The target is a CueP family metal-binding protein from Corynebacterium.

Target sequence: MKLRVASSVLLMATALFTSACSSTANGLAAFDGRSAEEIIEELDQTPVTERATTFRASIHADELILSDQSEQISIEMPADKFYVSVAPYTSQTHDCFYHSLTTCTGELSNAPITVTIISDSGDTIIDKSTTTFDNGFIGMWLPRNLHGTLTIEYEGLTATQPISTDSDAPTCITTTRLF

Starting nanobody, numbered sequentially along the chain: QVQLVESGGGLVQAGGSLRLSCAASGLTSGIYTLAWFRRAPGKEREFVAAIDDADGSPYYADSVKGRFTISRDHAKNTVSLQMNSLRPEDTAVYYCAARKNFGGPESYNADEYAYWGQGTRVTVSA

The two are predicted to dock like this:
């Protein structure tokens, strides 16, 4: 009969401990107040062996969608830029349209590459040497409504393909075969 | 409003192939699981295959693994089931289904799927 009062006091003390030890009652609360950029930077660069198994995170053109066993939430992507993840490969790939920060894995993890993106108008958008993430992808923030050519070089091999960042474009590119 | 419309069913000989298609419209933003279930006469719906829209991962019932392939075409907004090496026991009405994906592709329980098509009949003759 007096369980409500004791439970309230116990929950207050438990709440102090759960701020240190993630609450299971609200599994997506850890993302409250965080921007899409912050979450993407953390999750896309998390080593595959350390990735969360209790939620999914999917990148769409206009929103980052987070999902666990009980809810989905949406965090708005920046209005002026598009996040695309590319997994170059030599022998094996998979189908992908929306990049999953928690489950997508490419063949070439931690691989030194050169990435170049030239717009259809001839502007250089990206031209850099970098390393793929542990998940085998390289994630890039690009201008929206870009149309251009992606070139990746790896150990003397090259891949070239069209790329776009329209509102209906894929955020996951797994078609980049190196020859 | 979500609508799922199946097509491609028919009569085929054992050992043959069919490809089912499901036109999915009205899916709002979200991570979805898209699935095929089937129901033989007098039986309950059983899981056949699912695809996790978050990363494209496919899942199959043991009875169809290696013979059936699920695929997703985002440009056409369809989910397909390629059925090879068909057997008489594959005879059923096949249903396309969808649910929001909550933390994983929990795909085998029909009660967790909110959206269903009307079904397409597949008959496999001996």
């Amino acid at each position: 009969m007096k369980l409500r009062v004791a439970s309230s006091v116990l929950l207050m003390a438990t709440a102090l401990f759960t701020s240190a030890c993630s609450s299971t009652a609200n599994g997506l609360a850890a993302f409250d107040g965080r921007s899409a950029e912050e979450i993407i930077e953390e999750l896309d660069q998390t080593p595959v062996t350390e990735r969360a198994t209790t939620f999914r995170a999917s990148i769409h053109a206009d929103e980052l969608i987070l999902s666990d066993q009980s809810e989905q939430i949406s965090i708005e992507m920046p209005a002026d830029k598009f996040y695309v993840s590319v997994a170059p490969y030599t022998s094996q790939t998979h189908d992908c349209f929306y990049h999953s920060l928690t489950t997508c894995t490419g063949e070439l993890s931690n691989a030194p590459i050169t990435v170049t993106i030239i717009s259809d108008s001839g502007d250089t958008i990206i031209d850099k040497s970098t390393t793929t993430f542990d998940n085998g992808f390289i994630g890039m923030w690009l201008p929206r409504n870009l149309h251009g050519t992606l070139t990746i070089e790896y150990e003397g091999l090259t891949a070239t393909q069209p790329i776009s960042t329209d509102s209906d474009a894929p955020t996951c590119i797994t078609t980049t075969r190196l020859f | 409003q979500v609508q799922l419309v199946e097509s491609g069913g028919g009569l085929v000989q054992a050992g043959g192939s069919l490809r089912l298609s499901c036109a999915a419209s009205g899916l709002t933003s979200g991570i979805y699981t898209l699935a095929w279930f089937r129901r033989a006469p007098g039986k309950e719906r059983e899981f056949v295959a699912a695809i996790d829209d978050a990363d494209g991962s496919p899942y199959y019932a043991d009875s169809v693994k290696g013979r059936f392939t699920i695929s997703r075409d985002h440009a056409k907004n369809t989910v397909s089931l390629q059925m090879n090496s068909l057997r008489p026991e594959d005879t059923a009405v096949y249903y396309c289904a969808a649910r929001k994906n909550f933390g994983g592709p929990e795909s085998y329980n029909a009660d967790e799927y909110a959206y269903w098509g009307q079904g397409t009949r597949v008959t496999v003759s001996a």

All structures and binding outcomes here are computational predictions, and none has been measured.

What does G30D do in the binder's CDR1? Gly30 has no side chain and only grazes the target's His60, Ile65 and Gln72.

Prediction: The mutant is a poorer predicted binder than the starting design, which remains the running best. It has no reliably modelled pose, so contacts cannot explain the loss. A short, charged side chain may be hard to accommodate beside the target's hydrophobic Ile65.

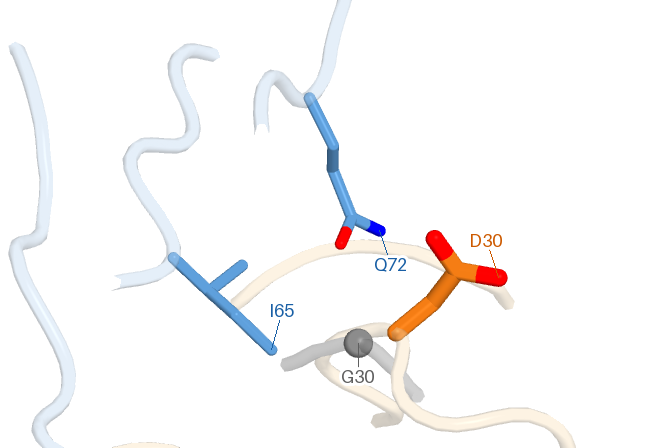
G30D is shown near target Ile65 and Gln72, with the old residue in gray, the new one in orange and the target's residues in blue. Here and below, any dashes link polar atoms that lie close in one sampled model; the text goes by what most predictions agree on, which may be fewer bonds.

How does F102N, in CDR3, compare? The binder's Phe102 lies against the target's Gln69, Ser70, Glu71 and Gln72, and its backbone forms a hydrogen bond with the backbone of Gln69.

Prediction: The mutation is predicted to be neutral and is not kept. Asn102 preserves the backbone hydrogen bond but packs against Gln69 alone. The wider contact made by the aromatic ring apparently adds little on this polar stretch of the target.

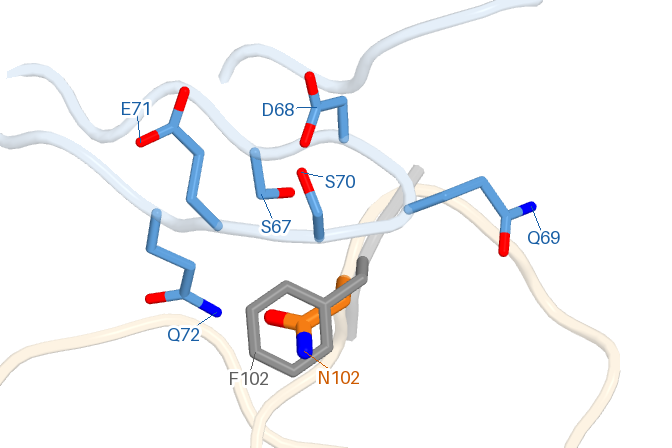
F102N is shown beside the target segment from Ser67 to Gln72.

And what about F102V? Here a small, branched hydrocarbon replaces the same ring, which rests along target residues Gln69 to Gln72.

Prediction: Predicted affinity is about the same, and Phe102 stays. Val102 packs against the target's Ser70 and Glu71 and lacks the backbone hydrogen bond to Gln69. Taken together, the two mutants suggest that neither the ring nor that bond is essential.

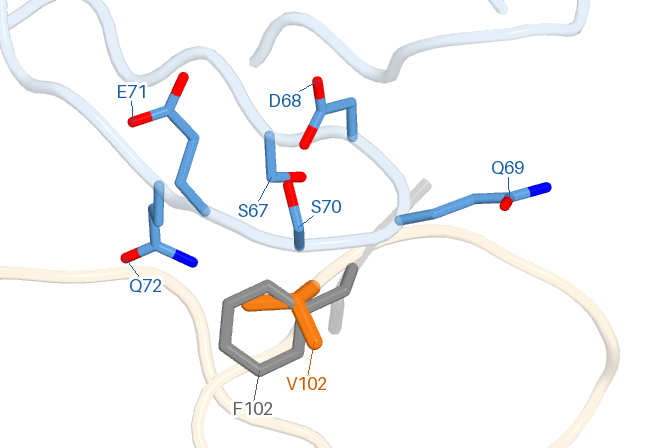
F102V is shown with target residues Ser67 through Gln72.

What follows from D52Q in CDR2? The binder's Asp52 forms a salt bridge with the target's Arg56, and glutamine offers a longer side chain ending in a neutral amide.

Prediction: This mutant is predicted to bind more weakly, so Asp52 is retained. Its placement on the target is too uncertain for new contacts to be described. The likely cause is the missing charge, since an amide can accept a hydrogen bond from arginine but cannot form an ion pair with it.

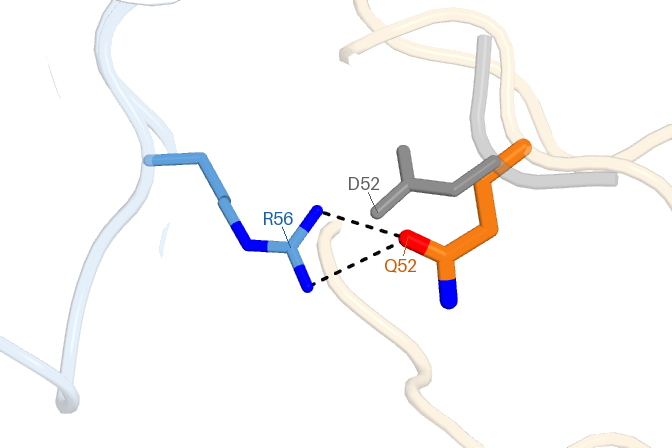
D52Q is shown with target Arg56.

Does G104D make a difference? Gly104, in the binder's CDR3, has only a glancing contact with the target's Gln69.

Prediction: Predicted affinity is essentially unchanged, and the running best stands. Asp104 brushes Gln69 just as lightly. There seems to be room for a side chain here, but the carboxylate finds no steady partner.

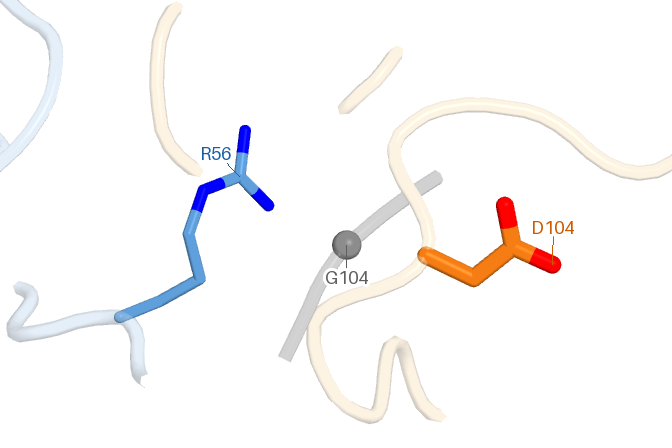
G104D is shown with target Arg56.

What happens one position earlier, with G103H? The binder's Gly103 uses its backbone to form hydrogen bonds with the target's Ser67 and with the backbone of Asp68.

Prediction: The mutant is predicted to bind about as tightly as the running best and is not carried forward. His103 loses both hydrogen bonds and instead leans against the target's Gln69. The new packing may offset the loss, or those bonds may contribute little in the first place.

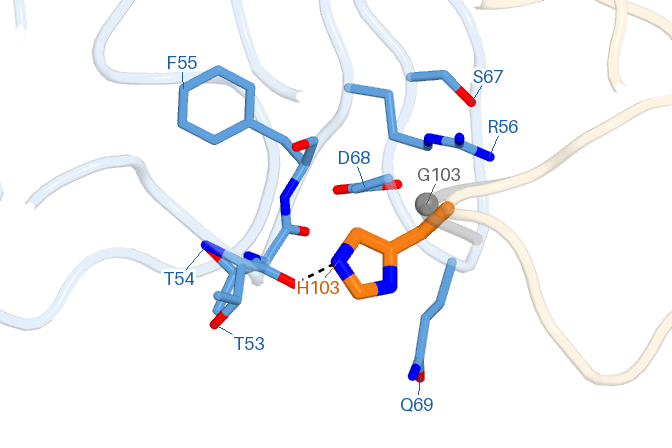
G103H is shown among target residues Thr53 to Arg56 and Ser67 to Gln69.

Back in CDR2, what is the effect of A54D? The binder's Ala54 sits just within reach of the target's Arg56, Ser58, Tyr98, His99 and Ser100.

Prediction: The mutant is predicted to bind more tightly and becomes the running best. Asp54 forms a salt bridge with the target's Arg56 and hydrogen bonds with Ser58 and Ser100. A positive charge flanked by hydroxyl groups is a natural setting for a carboxylate, which probably engages partners that the methyl group of alanine leaves unused.

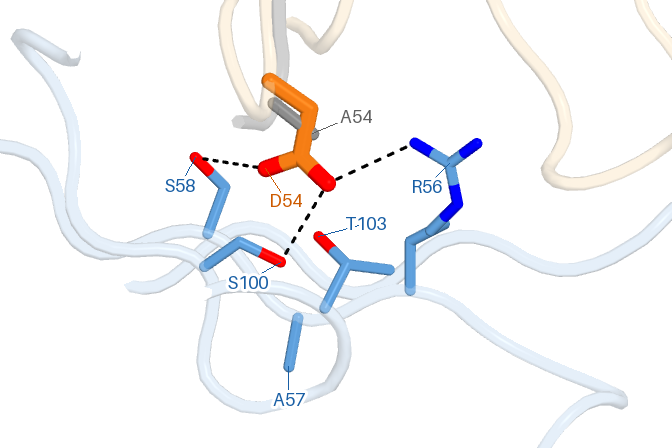
A54D is shown with target Arg56, Ala57, Ser58, Ser100 and Thr103.

With Asp54 in place, how does A110P fare? Ala110 lies in the binder's CDR3 and makes no lasting contact with the target. Proline restricts the shapes that a backbone can adopt.

Prediction: The change is predicted to be neutral, and Ala110 remains. Pro110 makes no persistent contact either, and any stiffening of the loop appears to matter little at the interface.

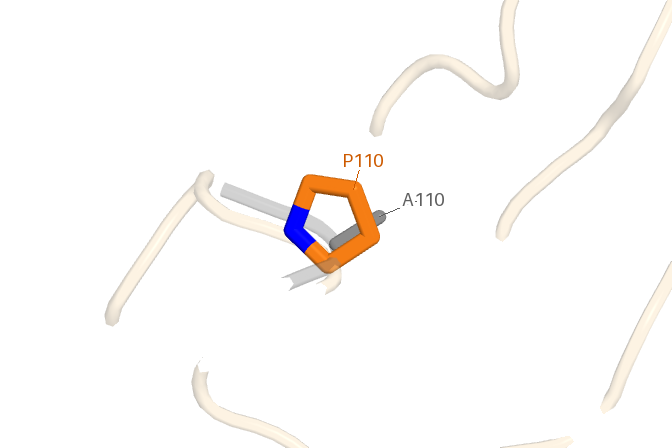
A110P is shown with no target residue close enough to be drawn.

What might P58K do? The binder's Pro58, in CDR2, also lacks a steady partner on the target, and lysine brings a long, positively charged side chain.

Prediction: The mutant is neither a better nor a poorer predicted binder, so Pro58 is kept. Lys58 does reach the target's Asp95 and forms a salt bridge. The cost of ordering a flexible side chain and drawing two charges out of water may cancel what the pair provides.

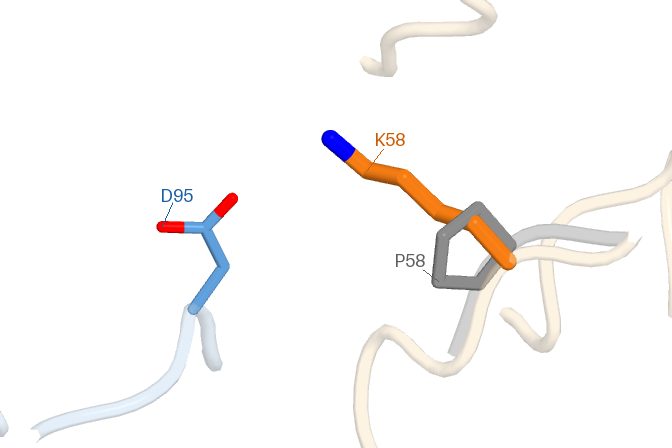
P58K is shown with target Asp95.

How does the design respond to G56Y? Gly56, in the binder's CDR2, makes only faint contact with the target's Asp95.

Prediction: Predicted affinity is much higher, and Tyr56 joins Asp54 in the running best. The tyrosine packs against the target's Asp95, Cys96 and Phe97, plausibly covering loop surface that glycine cannot reach.

Neighbouring contacts shift too. The binder's Asp54 gains a backbone-to-backbone hydrogen bond with target Phe97 and packs against Ser58, while the binder's Ile31 settles against target Arg56. In exchange, binder Asp54 loses its hydrogen bond to Ser100, binder Asp55 its packing against Thr103, and binder Asn101 its backbone hydrogen bond to Ser67. The gain may therefore reflect both the ring itself and a better seating of CDR2.

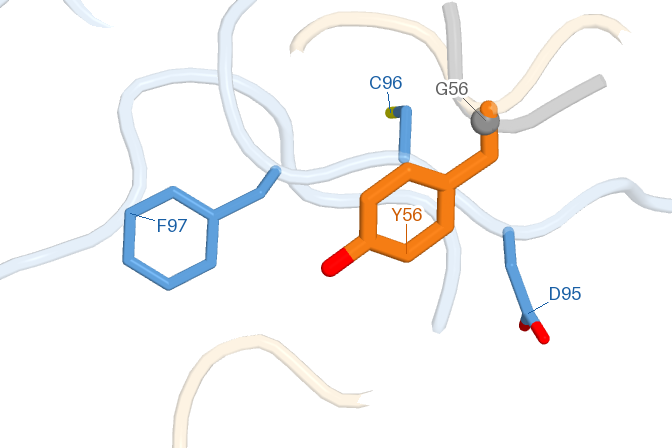
G56Y is shown with target Asp95, Cys96 and Phe97.

Now that Tyr56 is present, what does the reversal D54A do? The binder's Asp54 has a salt bridge to target Arg56, a hydrogen bond to Ser58, packing against Ser58 and Tyr98, and backbone hydrogen bonds with Phe97 and Tyr98.

Prediction: The mutation is predicted to be strongly deleterious, and Asp54 stays. Ala54 touches target Arg56 and makes a backbone hydrogen bond to Ser58, but the salt bridge and the backbone pairing with Phe97 and Tyr98 are gone. The binder's Ile31 also loses its packing against Arg56. The carboxylate thus seems to help position the surrounding backbone as well as supplying charge.

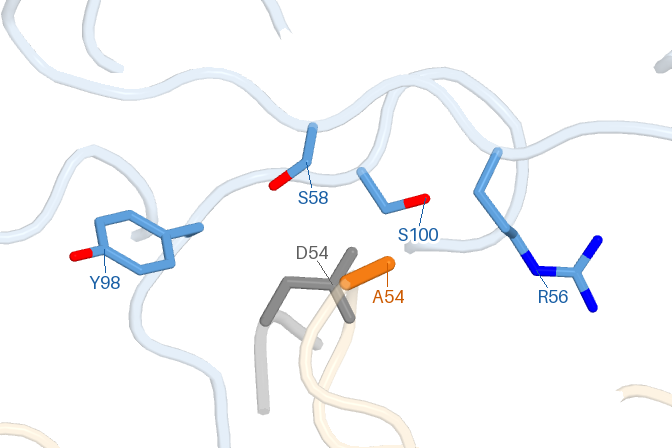
D54A is shown with target Arg56, Ser58, Tyr98 and Ser100.

What of a larger residue there, as in D54Y? An aromatic ring with a hydroxyl replaces the aspartate that pairs with target Arg56 and contacts Ser58, Phe97 and Tyr98.

Prediction: This is a far poorer predicted binder, and the running best is unchanged. Tyr54 packs against the target's Arg56, Ser100 and Thr103 and forms hydrogen bonds with Ser100 and Thr102. However, the salt bridge and backbone pairing at this position disappear. The binder's Asp55 also loses its salt bridge to Arg56 and its packing against Ser100, and the binder's Tyr56 comes away from Phe97. The new contacts apparently cannot repay the lost charge and the disturbance to the loop.

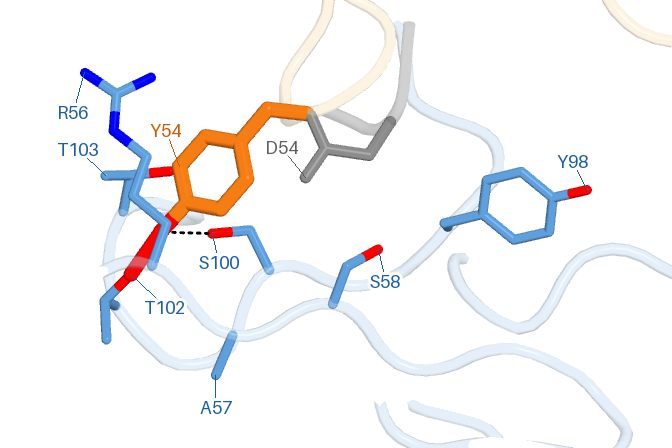
D54Y is shown with target Arg56, Ala57, Ser58, Tyr98, Ser100, Thr102 and Thr103.

In CDR3, what comes of N101S? In the running best, the binder's Asn101 forms hydrogen bonds with target Ser67 and the backbone of Asp68 and Gln69, and it rests against Gln69.

Prediction: The mutation is predicted to be beneficial, and Ser101 is carried forward. The serine only skims the target's Ser67, Asp68, Gln69 and Gln72, so the contacts do not explain the improvement. One possibility is that a smaller side chain lets CDR3 sit with less strain.

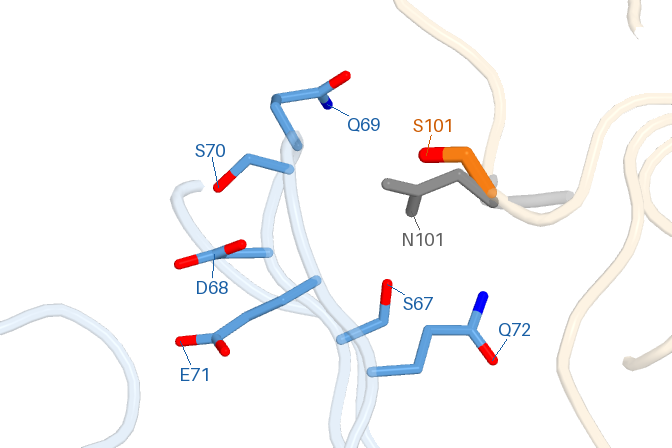
N101S is shown beside target residues Ser67 through Gln72.

Returning to CDR1, how does G30Q compare? The binder's Gly30 still lies at the fringe of the target's His60, Ile65 and Gln72.

Prediction: Predicted affinity hardly moves, and Gly30 is retained. Gln30 makes the same light contacts. Elsewhere, binder Ser29 gains a hydrogen bond to target His60, while binder Lys100 loses its packing against Gln72. Since glutamine is tolerated, the result with G30D may reflect aspartate's charge or shape more than a need for glycine, although the two mutations are made in different backgrounds.

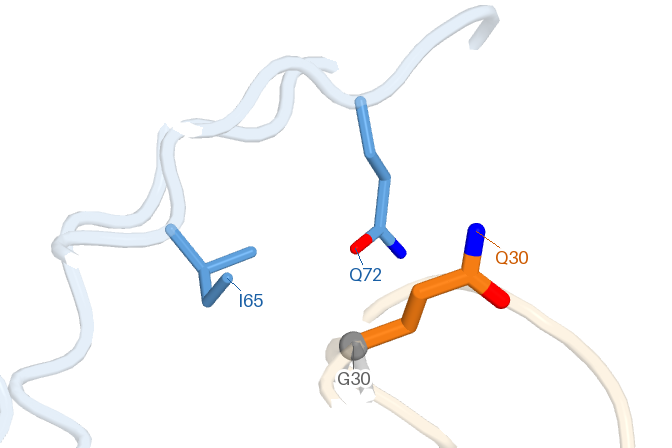
G30Q is shown with target Ile65 and Gln72.

What does a flexible, nonpolar side chain do in D54M? At this point the binder's Asp54 forms its salt bridge with target Arg56, packs against Ser58 and Tyr98, and pairs with the backbone of Phe97 and Tyr98.

Prediction: The mutant is predicted to bind much more weakly and is set aside. Met54 lies against the target's Arg56, Ser58 and Ser100 but cannot form an ion pair, and the binder's Asp52 and Asp55 lose their salt bridges to Arg56 as well. Small, aromatic and flexible replacements all fall well short, which suggests that this site favors the charge and compact shape of aspartate.

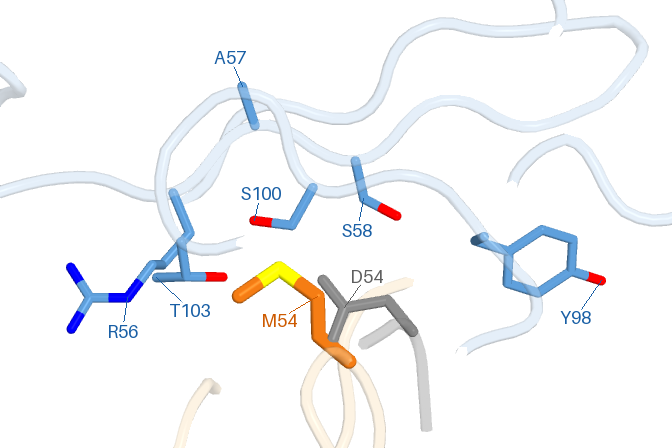
D54M is shown with target Arg56, Ala57, Ser58, Tyr98, Ser100 and Thr103.

The best design of the series carries A54D, G56Y and N101S. It is a far better predicted binder than the start, and its interface is modelled with confidence.

Final sequence: QVQLVESGGGLVQAGGSLRLSCAASGLTSGIYTLAWFRRAPGKEREFVAAIDDDDYSPYYADSVKGRFTISRDHAKNTVSLQMNSLRPEDTAVYYCAARKSFGGPESYNADEYAYWGQGTRVTVSA

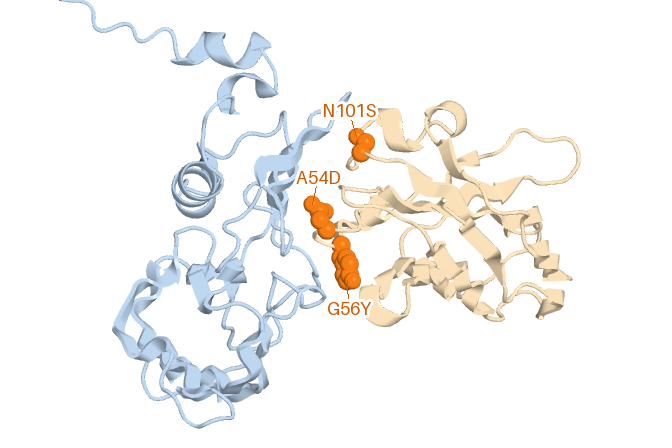
The whole final complex is shown with the target in pale blue, the binder in pale orange and the side chains that differ from the start as orange spheres.

What, then, does this target want from a binder? The predictions favor an acidic CDR2 gathered around the target's Arg56, with binder Asp52, Asp54 and Asp55 each forming a salt bridge. The evidence is strongest for Asp54, whose backbone also pairs with target Phe97 and Tyr98, while the case for Asp55 rests on contacts alone. Beside this cluster, the predictions favor tyrosine over glycine at binder position 56, where its ring covers target Asp95 to Phe97. Further modelled contacts, untested by mutation, join binder Ser29 to target Glu63, binder Ile31 to target Arg56, Ser58 and Ile65, and the binder's framework His74 to target Phe97 and Tyr98.

CDR3 appears more permissive: serine is favored over asparagine at position 101, and the mutations tried at 102, 103, 104 and 110 are predicted to be neutral. The changes to avoid, on these predictions, are aspartate at binder position 30 and uncharged replacements for Asp52 or, above all, Asp54, even when the replacement makes new contacts of its own.